Engineer: The target is a group II intron maturase-specific domain-containing protein from Lysinibacillus: MAGTFEEIAKRINQTTVGWINYYGIANMKAFIKETQGWLNHRLRQLILKRWKKPKTKYAKLRQYGIDHDDAMKIAYSRKGYWRLSRNEIIHRAITNEKLTKWGLKDITQLYELRYLRD

The starting nanobody, numbered sequentially rather than by an antibody scheme, is: QVQLQESGGGLVQPGGSLRLSCAASGRLDDDYPMSWFRQAPGKEREFVATAFPGGGSTFYADSVQGRFTVSRDNAKNTVYLQMNSLKPEDTAVYYCAILQLDESFQLNHYWGQGTQVTVSS

A model of the two together, with the target as the first chain:
């Protein structure tokens, strides 16, 4: 499929600088924050989708520190991936810090390195 | 494969209005930002406006703030650009774009063919 999370982060990072260059706007901080939120939410959706089976979802949630009751609630939920990706339990399992640890670069940081260094 | 079809361009007098539309079709994700860009002859393509999905925020280039309004109809996978108080410097080919993170975790822009807007006396 798509490989490890480190490999996924590398692919996303490779293209992020290219497309952010198209967006030169005055309120760039707010735009970047909204973009980061969308990207992280979409990434959580795709990660959750990769787990596929309830048993796998449960195991991964437990591995990420989610307790039994909450892991069962998510793992056997009949809600679609979009709705689940907004669930606070999923945010606690796949934090922004964890995405960064896997190598996803912060869009704000990438933008500041490119455009605000002077 | 993603296809974007712009429409609504044309010739208009300064101070006039136009409404552009862009319909997206093909392999669309559940959730993606939709944007407008433009390119005048001899210039680089520049950002105009973005509408984020899910009732999210809209953003505009400074040069169009207050004159242009971006909106979207998610049921039709369509983004609109209402352009008011048009000026000759708005003359350009206007492109629709969407940003998607696909199931292979590729982050890509997809572009339409463009629609010409000419603002002239």
């Amino acid at each position: 499929m798509a490989g490890t999370f480190e490999e996924i982060a590398k692919r996303i990072n490779q293209t992020t600088v290219g497309w952010i260059n198209y967006y030169g706007i005055a309120n760039m901080k707010a735009f970047i924050k909204e973009t980061q939120g969308w990207l992280n939410h979409r990434l959580r959706q795709l990660i959750l989708k990769r787990w596929k089976k309830p048993k796998t979802k449960y195991a991964k949630l437990r591995q990420y520190g989610i307790d039994h009751d909450d892991a069962m609630k998510i793992a056997y939920s009949r809600k679609g991936y979009w709705r689940l990706s907004r669930n606070e339990i999923i945010h606690r399992a796949i934090t922004n810090e964890k995405l960064t640890k896997w190598g996803l670069k912060d869009i704000t940081q990438l933008y500041e390195l490119r455009y605000l260094r002077d | 494969q993603v296809q974007l079809q712009e429409s609504g361009g044309g010739l208009v007098q300064p101070g006039g209005s136009l409404r552009l539309s862009c319909a997206a079709s093909g392999r669309l994700d559940d959730d993606y930002p939709m944007s407008w860009f433009r390119q005048a002859p001899g210039k680089e393509r520049e950002f105009v406006a973005t509408a984020f999905p899910g009732g999210g925020s809209t953003f505009y280039a400074d040069s169009v703030q207050g004159r242009f309004t971006v909106s979207r109809d998610n049921a039709k996978n369509t983004v609109y650009l209402q352009m008011n108080s048009l000026k000759p410097e708005d003359t350009a080919v206007y492109y629709c774009a969407i940003l998607q993170l696909d199931e292979s975790f590729q982050l890509n822009h997809y572009w339409g063919q463009g629609t010409q807007v000419t603002v002239s006396s």

What is the site like?

Analyst: It is mostly helical, with the target's aromatic Trp19, Tyr23, Phe31 and Trp38, aliphatic Ile8, Ile12 and Leu46, and charged Glu34 and Arg42. All structures and binding effects here are computed, and none is measured. Mutated residues are always the nanobody's, and the residues they contact are the target's.

Engineer: In CDR1, Asp29 forms a salt bridge with Arg42. In CDR3, His109 touches Trp19 and hydrogen-bonds to Tyr23. Is D29Y with H109F likely to harm binding?

Analyst: No, it is likely neutral. Tyr29 has no stable contact, but Phe109 still lies against both rings. The nanobody's Tyr32 gains a hydrogen bond to Arg42, perhaps compensating.

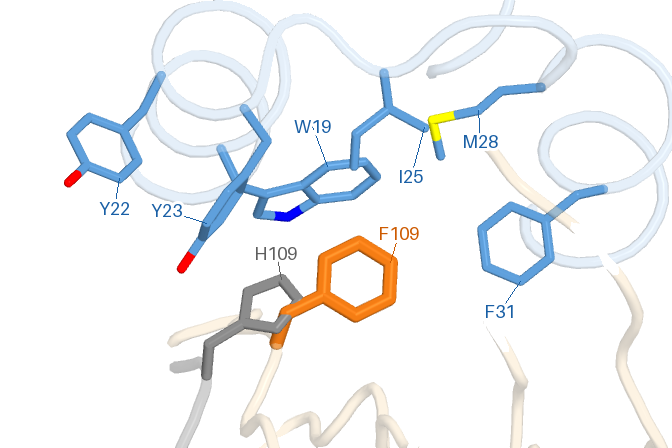
H109F near the target's Trp19 and Tyr23, with the old side chain gray, the new one orange and target residues blue. Only one of the repeated predictions is pictured each time, with dashes for its possible hydrogen bonds; some don't hold up in repeat predictions, and the text doesn't count them.

Engineer: Gly56 in CDR2 only grazes Glu34. Does the G56Q variant bind more tightly?

Analyst: No, just as tightly in the prediction. The glutamine finds no lasting partner.

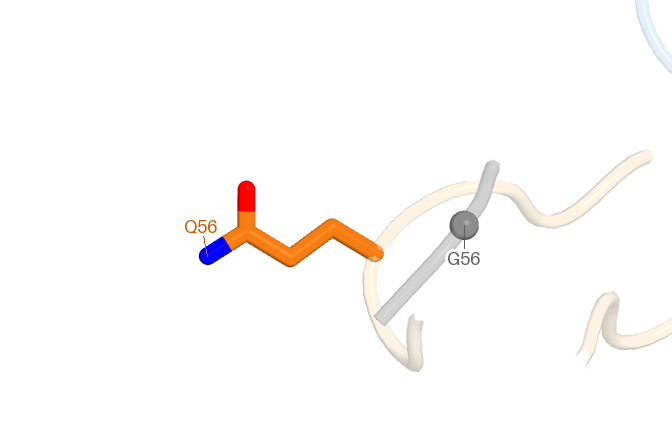
G56Q, with the old binder overlaid on the new pose and no target residue close enough to draw.

Engineer: Thr50 in CDR2 touches Phe31, and Phe105 in CDR3 lies against Ala2, Ile8, Leu43, Leu46 and Arg50. What do T50S and F105H do?

Analyst: Predicted binding holds steady. Ser50 still meets Phe31. His105 keeps Ile8 and Leu46, and a new hydrogen bond to Arg50 may offset its reduced packing.

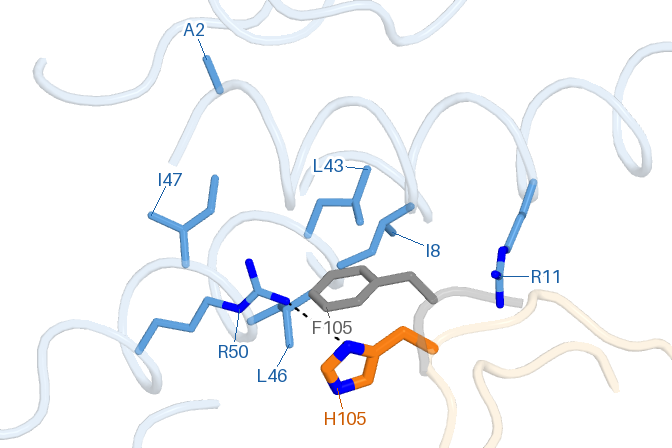
F105H among the target's Ile8, Leu46 and Arg50.

Engineer: Phe59 in CDR2 covers Ala30, Phe31 and Glu34. Does F59W with F105H gain or lose affinity?

Analyst: Neither, by prediction. Trp59 keeps Ala30 and Phe31 and hydrogen-bonds to Glu34. His105 retains only Ile8, which suggests that the phenylalanine's broad contact is dispensable.

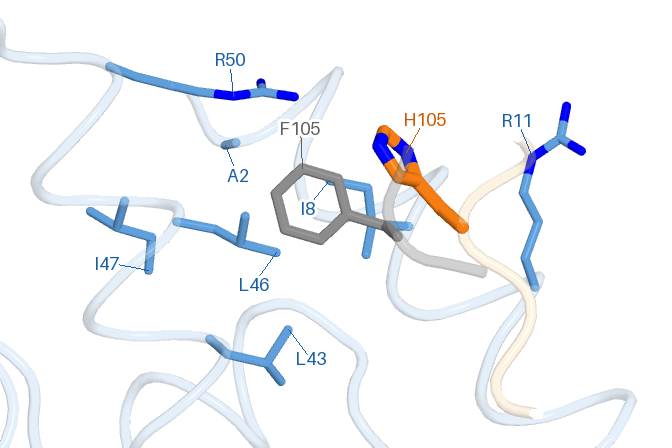
F105H beside the target's Ile8, Leu43 and Leu46.

Engineer: Leu107 in CDR3 rests on Trp19 and Trp38. What is the expected effect of L107I with F105N?

Analyst: Neutral. Asn105 makes only glancing contact, while Ile107 adds Ile12, Arg42 and backbone hydrogen bonds to Thr15 and Trp19. The changes may cancel, and the starting design remains the current lead.

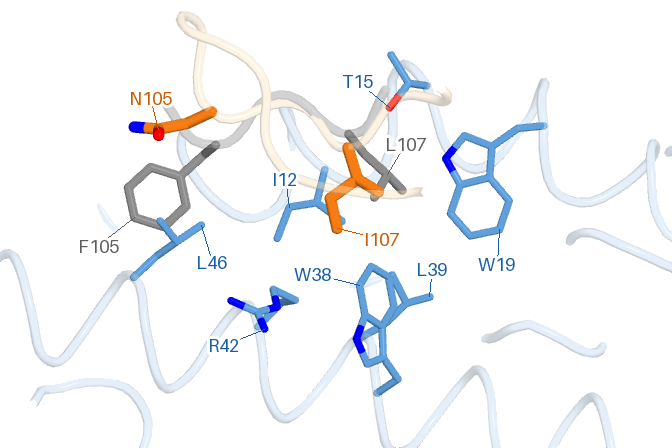
L107I and F105N near the target's Ile12, Trp19, Trp38 and Leu46.

Engineer: Give me the expected outcome of F59L, replacing that ring on Ala30, Phe31 and Glu34.

Analyst: Likely improved, making this the current lead. Leu59 touches only Glu34, so its own contacts don't explain the gain. The nanobody's Asp31 now forms a salt bridge with Arg42, so the smaller side chain may let the binder settle differently.

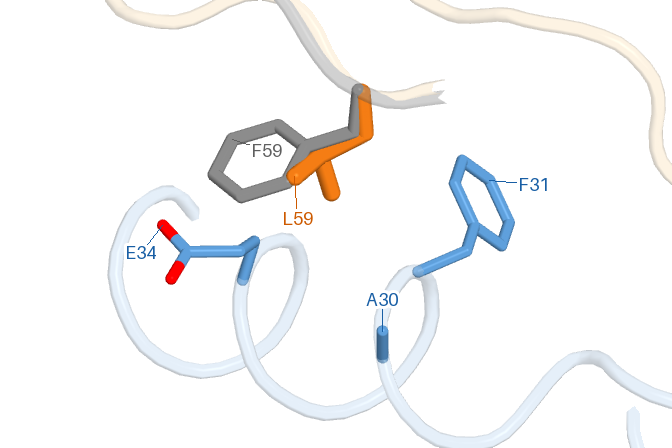
F59L by the target's Ala30, Phe31 and Glu34, with the old binder overlaid on the new pose.

Engineer: Pro33 in CDR1 sits against Trp38, and Leu99 in CDR3 touches both Trp19 and Trp38. Is P33G with L99N likely to be harmful?

Analyst: Yes, likely very harmful. Gly33 hardly reaches Trp38, and Asn99 loses Trp19. Both remove nonpolar surface from the tryptophans, and glycine may loosen the loop, so either could be responsible.

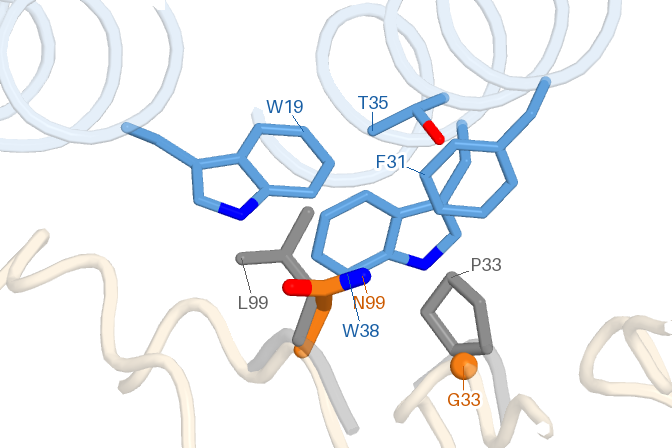
L99N and P33G near the target's Trp19 and Trp38.

Engineer: Ser35 in CDR1 brushes Phe31, and His109 now only skims Thr15, Trp19 and Tyr23. Does S35L with H109Y bind more tightly than the current lead?

Analyst: No, it is predicted to bind far less tightly. Leu35 meets Phe31 and Tyr109 meets Trp19 and Tyr23, but the pose shifts and the nanobody's Asp31 loses its salt bridge. The added bulk may displace the binder.

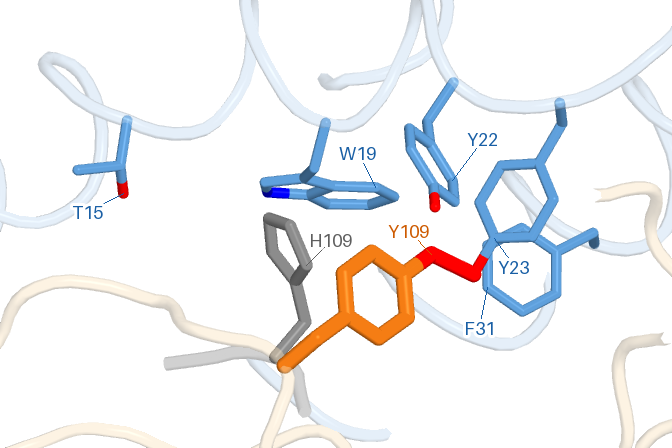
H109Y near the target's Trp19 and Tyr23.

Engineer: Tyr32 in CDR1 is just within reach of Trp38, and Leu99 spans the two tryptophans. What do Y32M and L99A do?

Analyst: They sharply weaken modelled binding. Met32 stays marginal, and Ala99 loses Trp19 as asparagine does. That hints at a need for nonpolar reach at 99, though neither substitution appears alone.

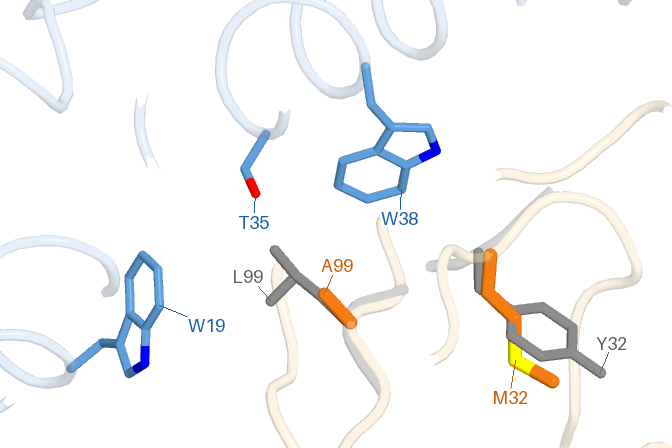
L99A and Y32M near the target's Trp19, Thr35 and Trp38.

Engineer: Take Leu99 again, along with Phe105, which now contacts Ile8, Leu43, Leu46, Ile47 and Arg50. Does L99W with F105W lose or gain affinity?

Analyst: It gains predicted affinity and becomes the current lead. Trp99 keeps both tryptophans and adds Thr15 and Thr35, while Trp105 lies on Ile8, Arg42 and Leu46. Large rings plausibly fill this surface better, but their contributions can't be separated.

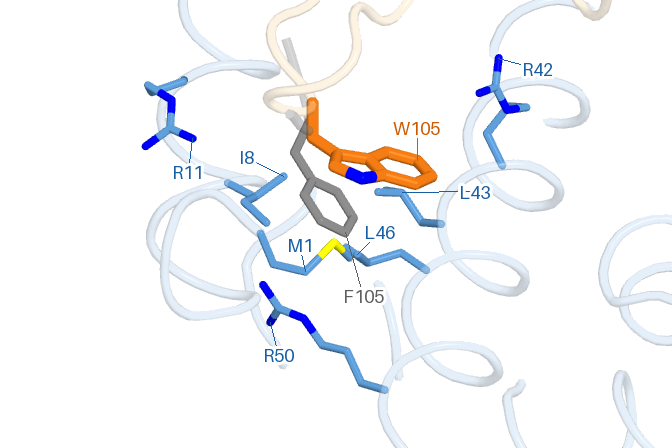
F105W among the target's Ile8, Arg42 and Leu46.

Engineer: His109 now presses against Trp19 and hydrogen-bonds to it. What is the predicted effect of H109M?

Analyst: Negative. Met109 keeps the packing but loses the hydrogen bond, and the nanobody's Asp31 loses its salt bridge to Arg42. Either loss could matter in this setting.

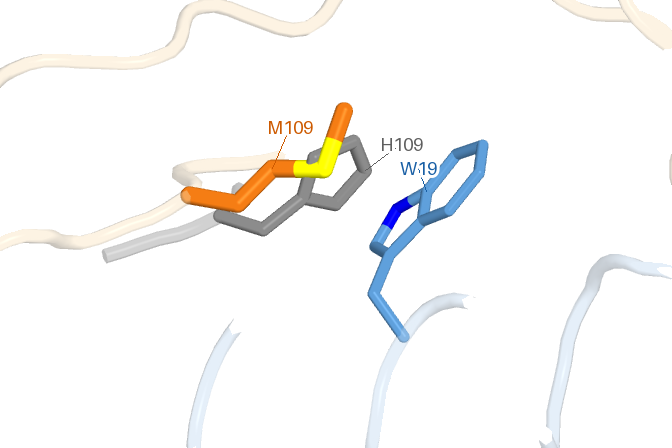
H109M beside the target's Trp19.

Engineer: Leu101 in CDR3 nestles against Ile12, Trp38 and Arg42, while Tyr32 still grazes Trp38. What outcome is expected for Y32W with L101H?

Analyst: Likely impaired. Trp32 adds little contact. His101 hydrogen-bonds to Arg42 but gives up Ile12 and Trp38, possibly a poor trade in a greasy spot, although Y32W may contribute.

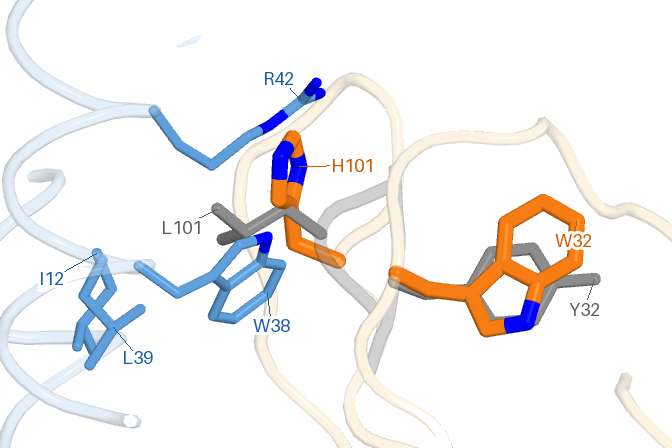
L101H and Y32W near the target's Ile12, Trp38 and Arg42.

Engineer: Phe52 in CDR2 lies on Glu34, Thr35 and Trp38, and His109 has its bond to Trp19. Is F52K with H109M likely to hurt?

Analyst: No, it is likely beneficial, and the pair joins the current lead. Lys52 forms a salt bridge with Glu34, Met109 touches Trp19 and Phe31, and the nanobody's Trp99 gains Phe31 and a hydrogen bond to Thr35. Since H109M alone is unfavorable, the gain seems to depend on the lysine, by itself or together with the methionine.

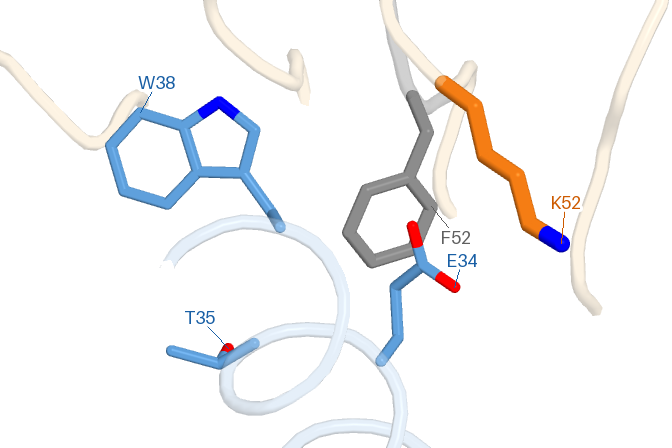
F52K next to the target's Glu34, Thr35 and Trp38.

Engineer: Asp31 in CDR1 now hydrogen-bonds to Gln45, leans on Arg42, and makes backbone hydrogen bonds with Trp38 and Arg42. Does D31A bind more tightly?

Analyst: No, about as tightly in the model. Ala31 keeps the backbone bond with Trp38 and picks up Trp82, so the acid appears unnecessary here.

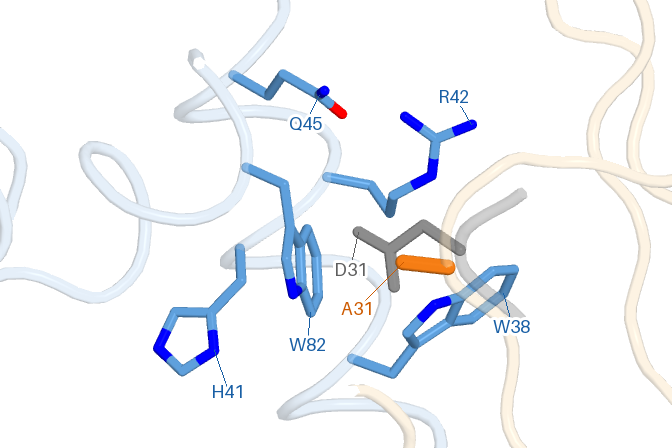
D31A near the target's Trp38, Arg42, Gln45 and Trp82.

Engineer: Trp99 contacts Thr15, Trp19, Phe31, Thr35 and Trp38, and Tyr32 remains at the edge of Trp38. What do Y32R and W99F do?

Analyst: They greatly weaken predicted binding. Phe99 loses Thr15 and the hydrogen bond to Thr35, which its ring cannot donate. Arg32 hardly touches the target, but it adds positive charge to a loop near Arg42, so either mutation may be costly.

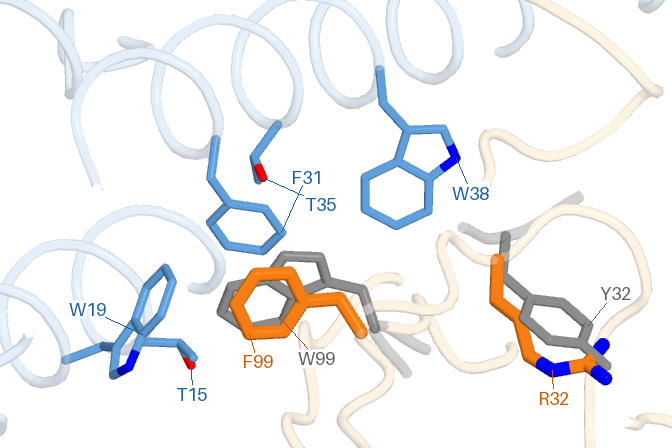
W99F and Y32R near the target's Thr15, Trp19, Thr35 and Trp38.

Engineer: Asp30 in CDR1 has no stable partner, while Asp31 engages Trp38, Arg42 and Gln45. Does D30S with D31E gain or lose affinity?

Analyst: The prediction shows neither. Ser30 stays free, and Glu31 adds a hydrogen bond to His41 and a salt bridge with Arg86. Such polar contacts may barely repay the cost of shedding water.

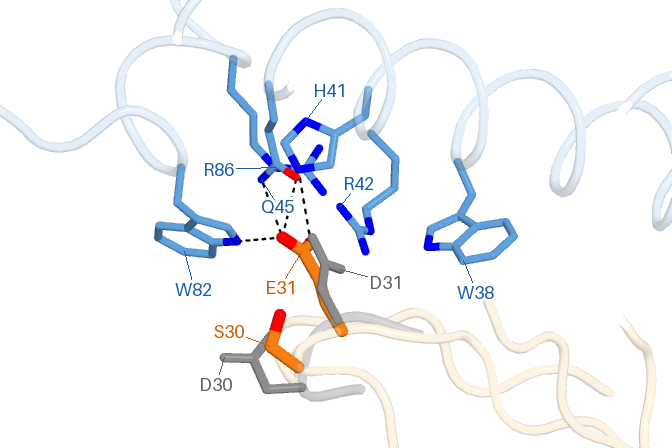
D31E and D30S near the target's His41, Gln45 and Arg86.

Engineer: Pro53 in CDR2 skims Trp38, and Leu59 rests on Ala30 and Glu34. What is the computed effect of P53A with L59I?

Analyst: Neutral. Ala53 only brushes Arg86, and Ile59 keeps Glu34, so little packing seems to be at stake.

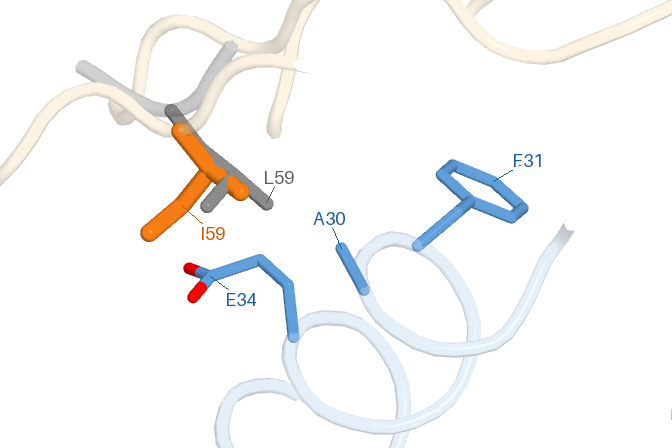
L59I by the target's Ala30, Phe31 and Glu34.

Engineer: Return to Asp31, with its bonds to Trp38, Arg42 and Gln45, and its lightly touching neighbor Tyr32. What is expected of D31W with Y32V?

Analyst: Binding is likely much impaired. Trp31 meets Trp82 and Val32 meets Trp38, but position 31 loses its hydrogen bonds, and the nanobody's Trp99 loses Thr15. CDR1 probably rearranges, through the added bulk, the missing tyrosine or both.

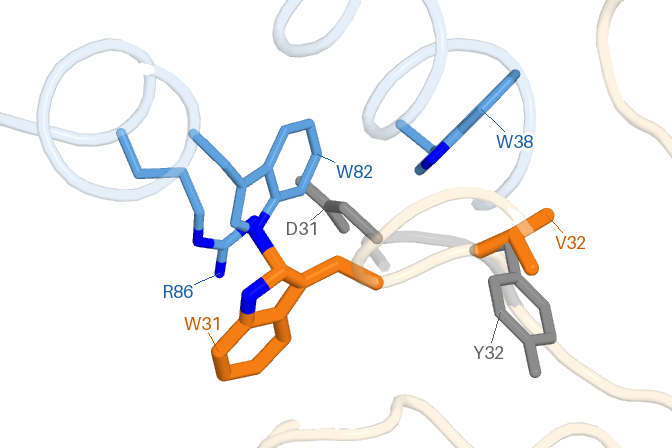
D31W and Y32V near the target's Trp38, Trp82 and Arg86, with the old binder overlaid on the new pose.

Engineer: Which design is best overall?

Analyst: The one carrying F52K, F59L, L99W, F105W and H109M, which is predicted to bind far better than the start, with a confidently modelled interface: QVQLQESGGGLVQPGGSLRLSCAASGRLDDDYPMSWFRQAPGKEREFVATAKPGGGSTLYADSVQGRFTVSRDNAKNTVYLQMNSLKPEDTAVYYCAIWQLDESWQLNMYWGQGTQVTVSS

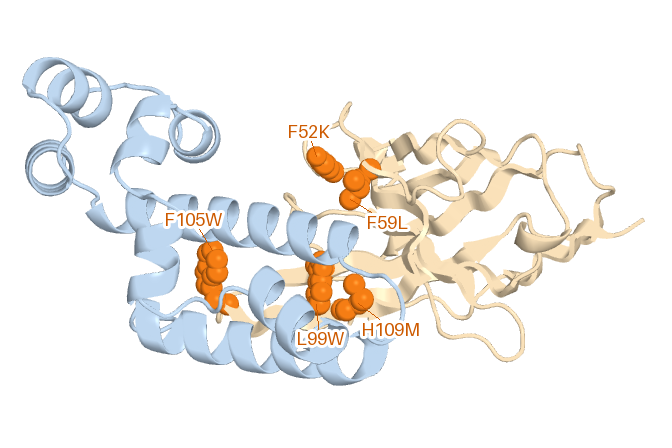
The final complex, with the target pale blue, the binder pale orange and the changed side chains as orange spheres.

Engineer: So what does this target want from a binder?

Analyst: The predictions favor a hydrophobic CDR3 spread across the target's aromatic surface. That means tryptophan at 99, spanning Trp19, Phe31 and Trp38 and bonding to Thr35, with aliphatic residues at 101 and 107 against Ile12 and Trp38. Position 105 takes tryptophan but appears tolerant. In CDR2, they favor lysine at 52 facing Glu34, and leucine or isoleucine at 59. Methionine at 109 is supported only alongside that lysine.

They argue against shrinking 99, making 101 polar, replacing Pro33 with glycine, or adding bulk at 31 or at 35 and 109 together. Every variant that replaces Tyr32 also fares worse, despite its slight contact. All these warnings come from paired mutations, so the individual causes remain uncertain.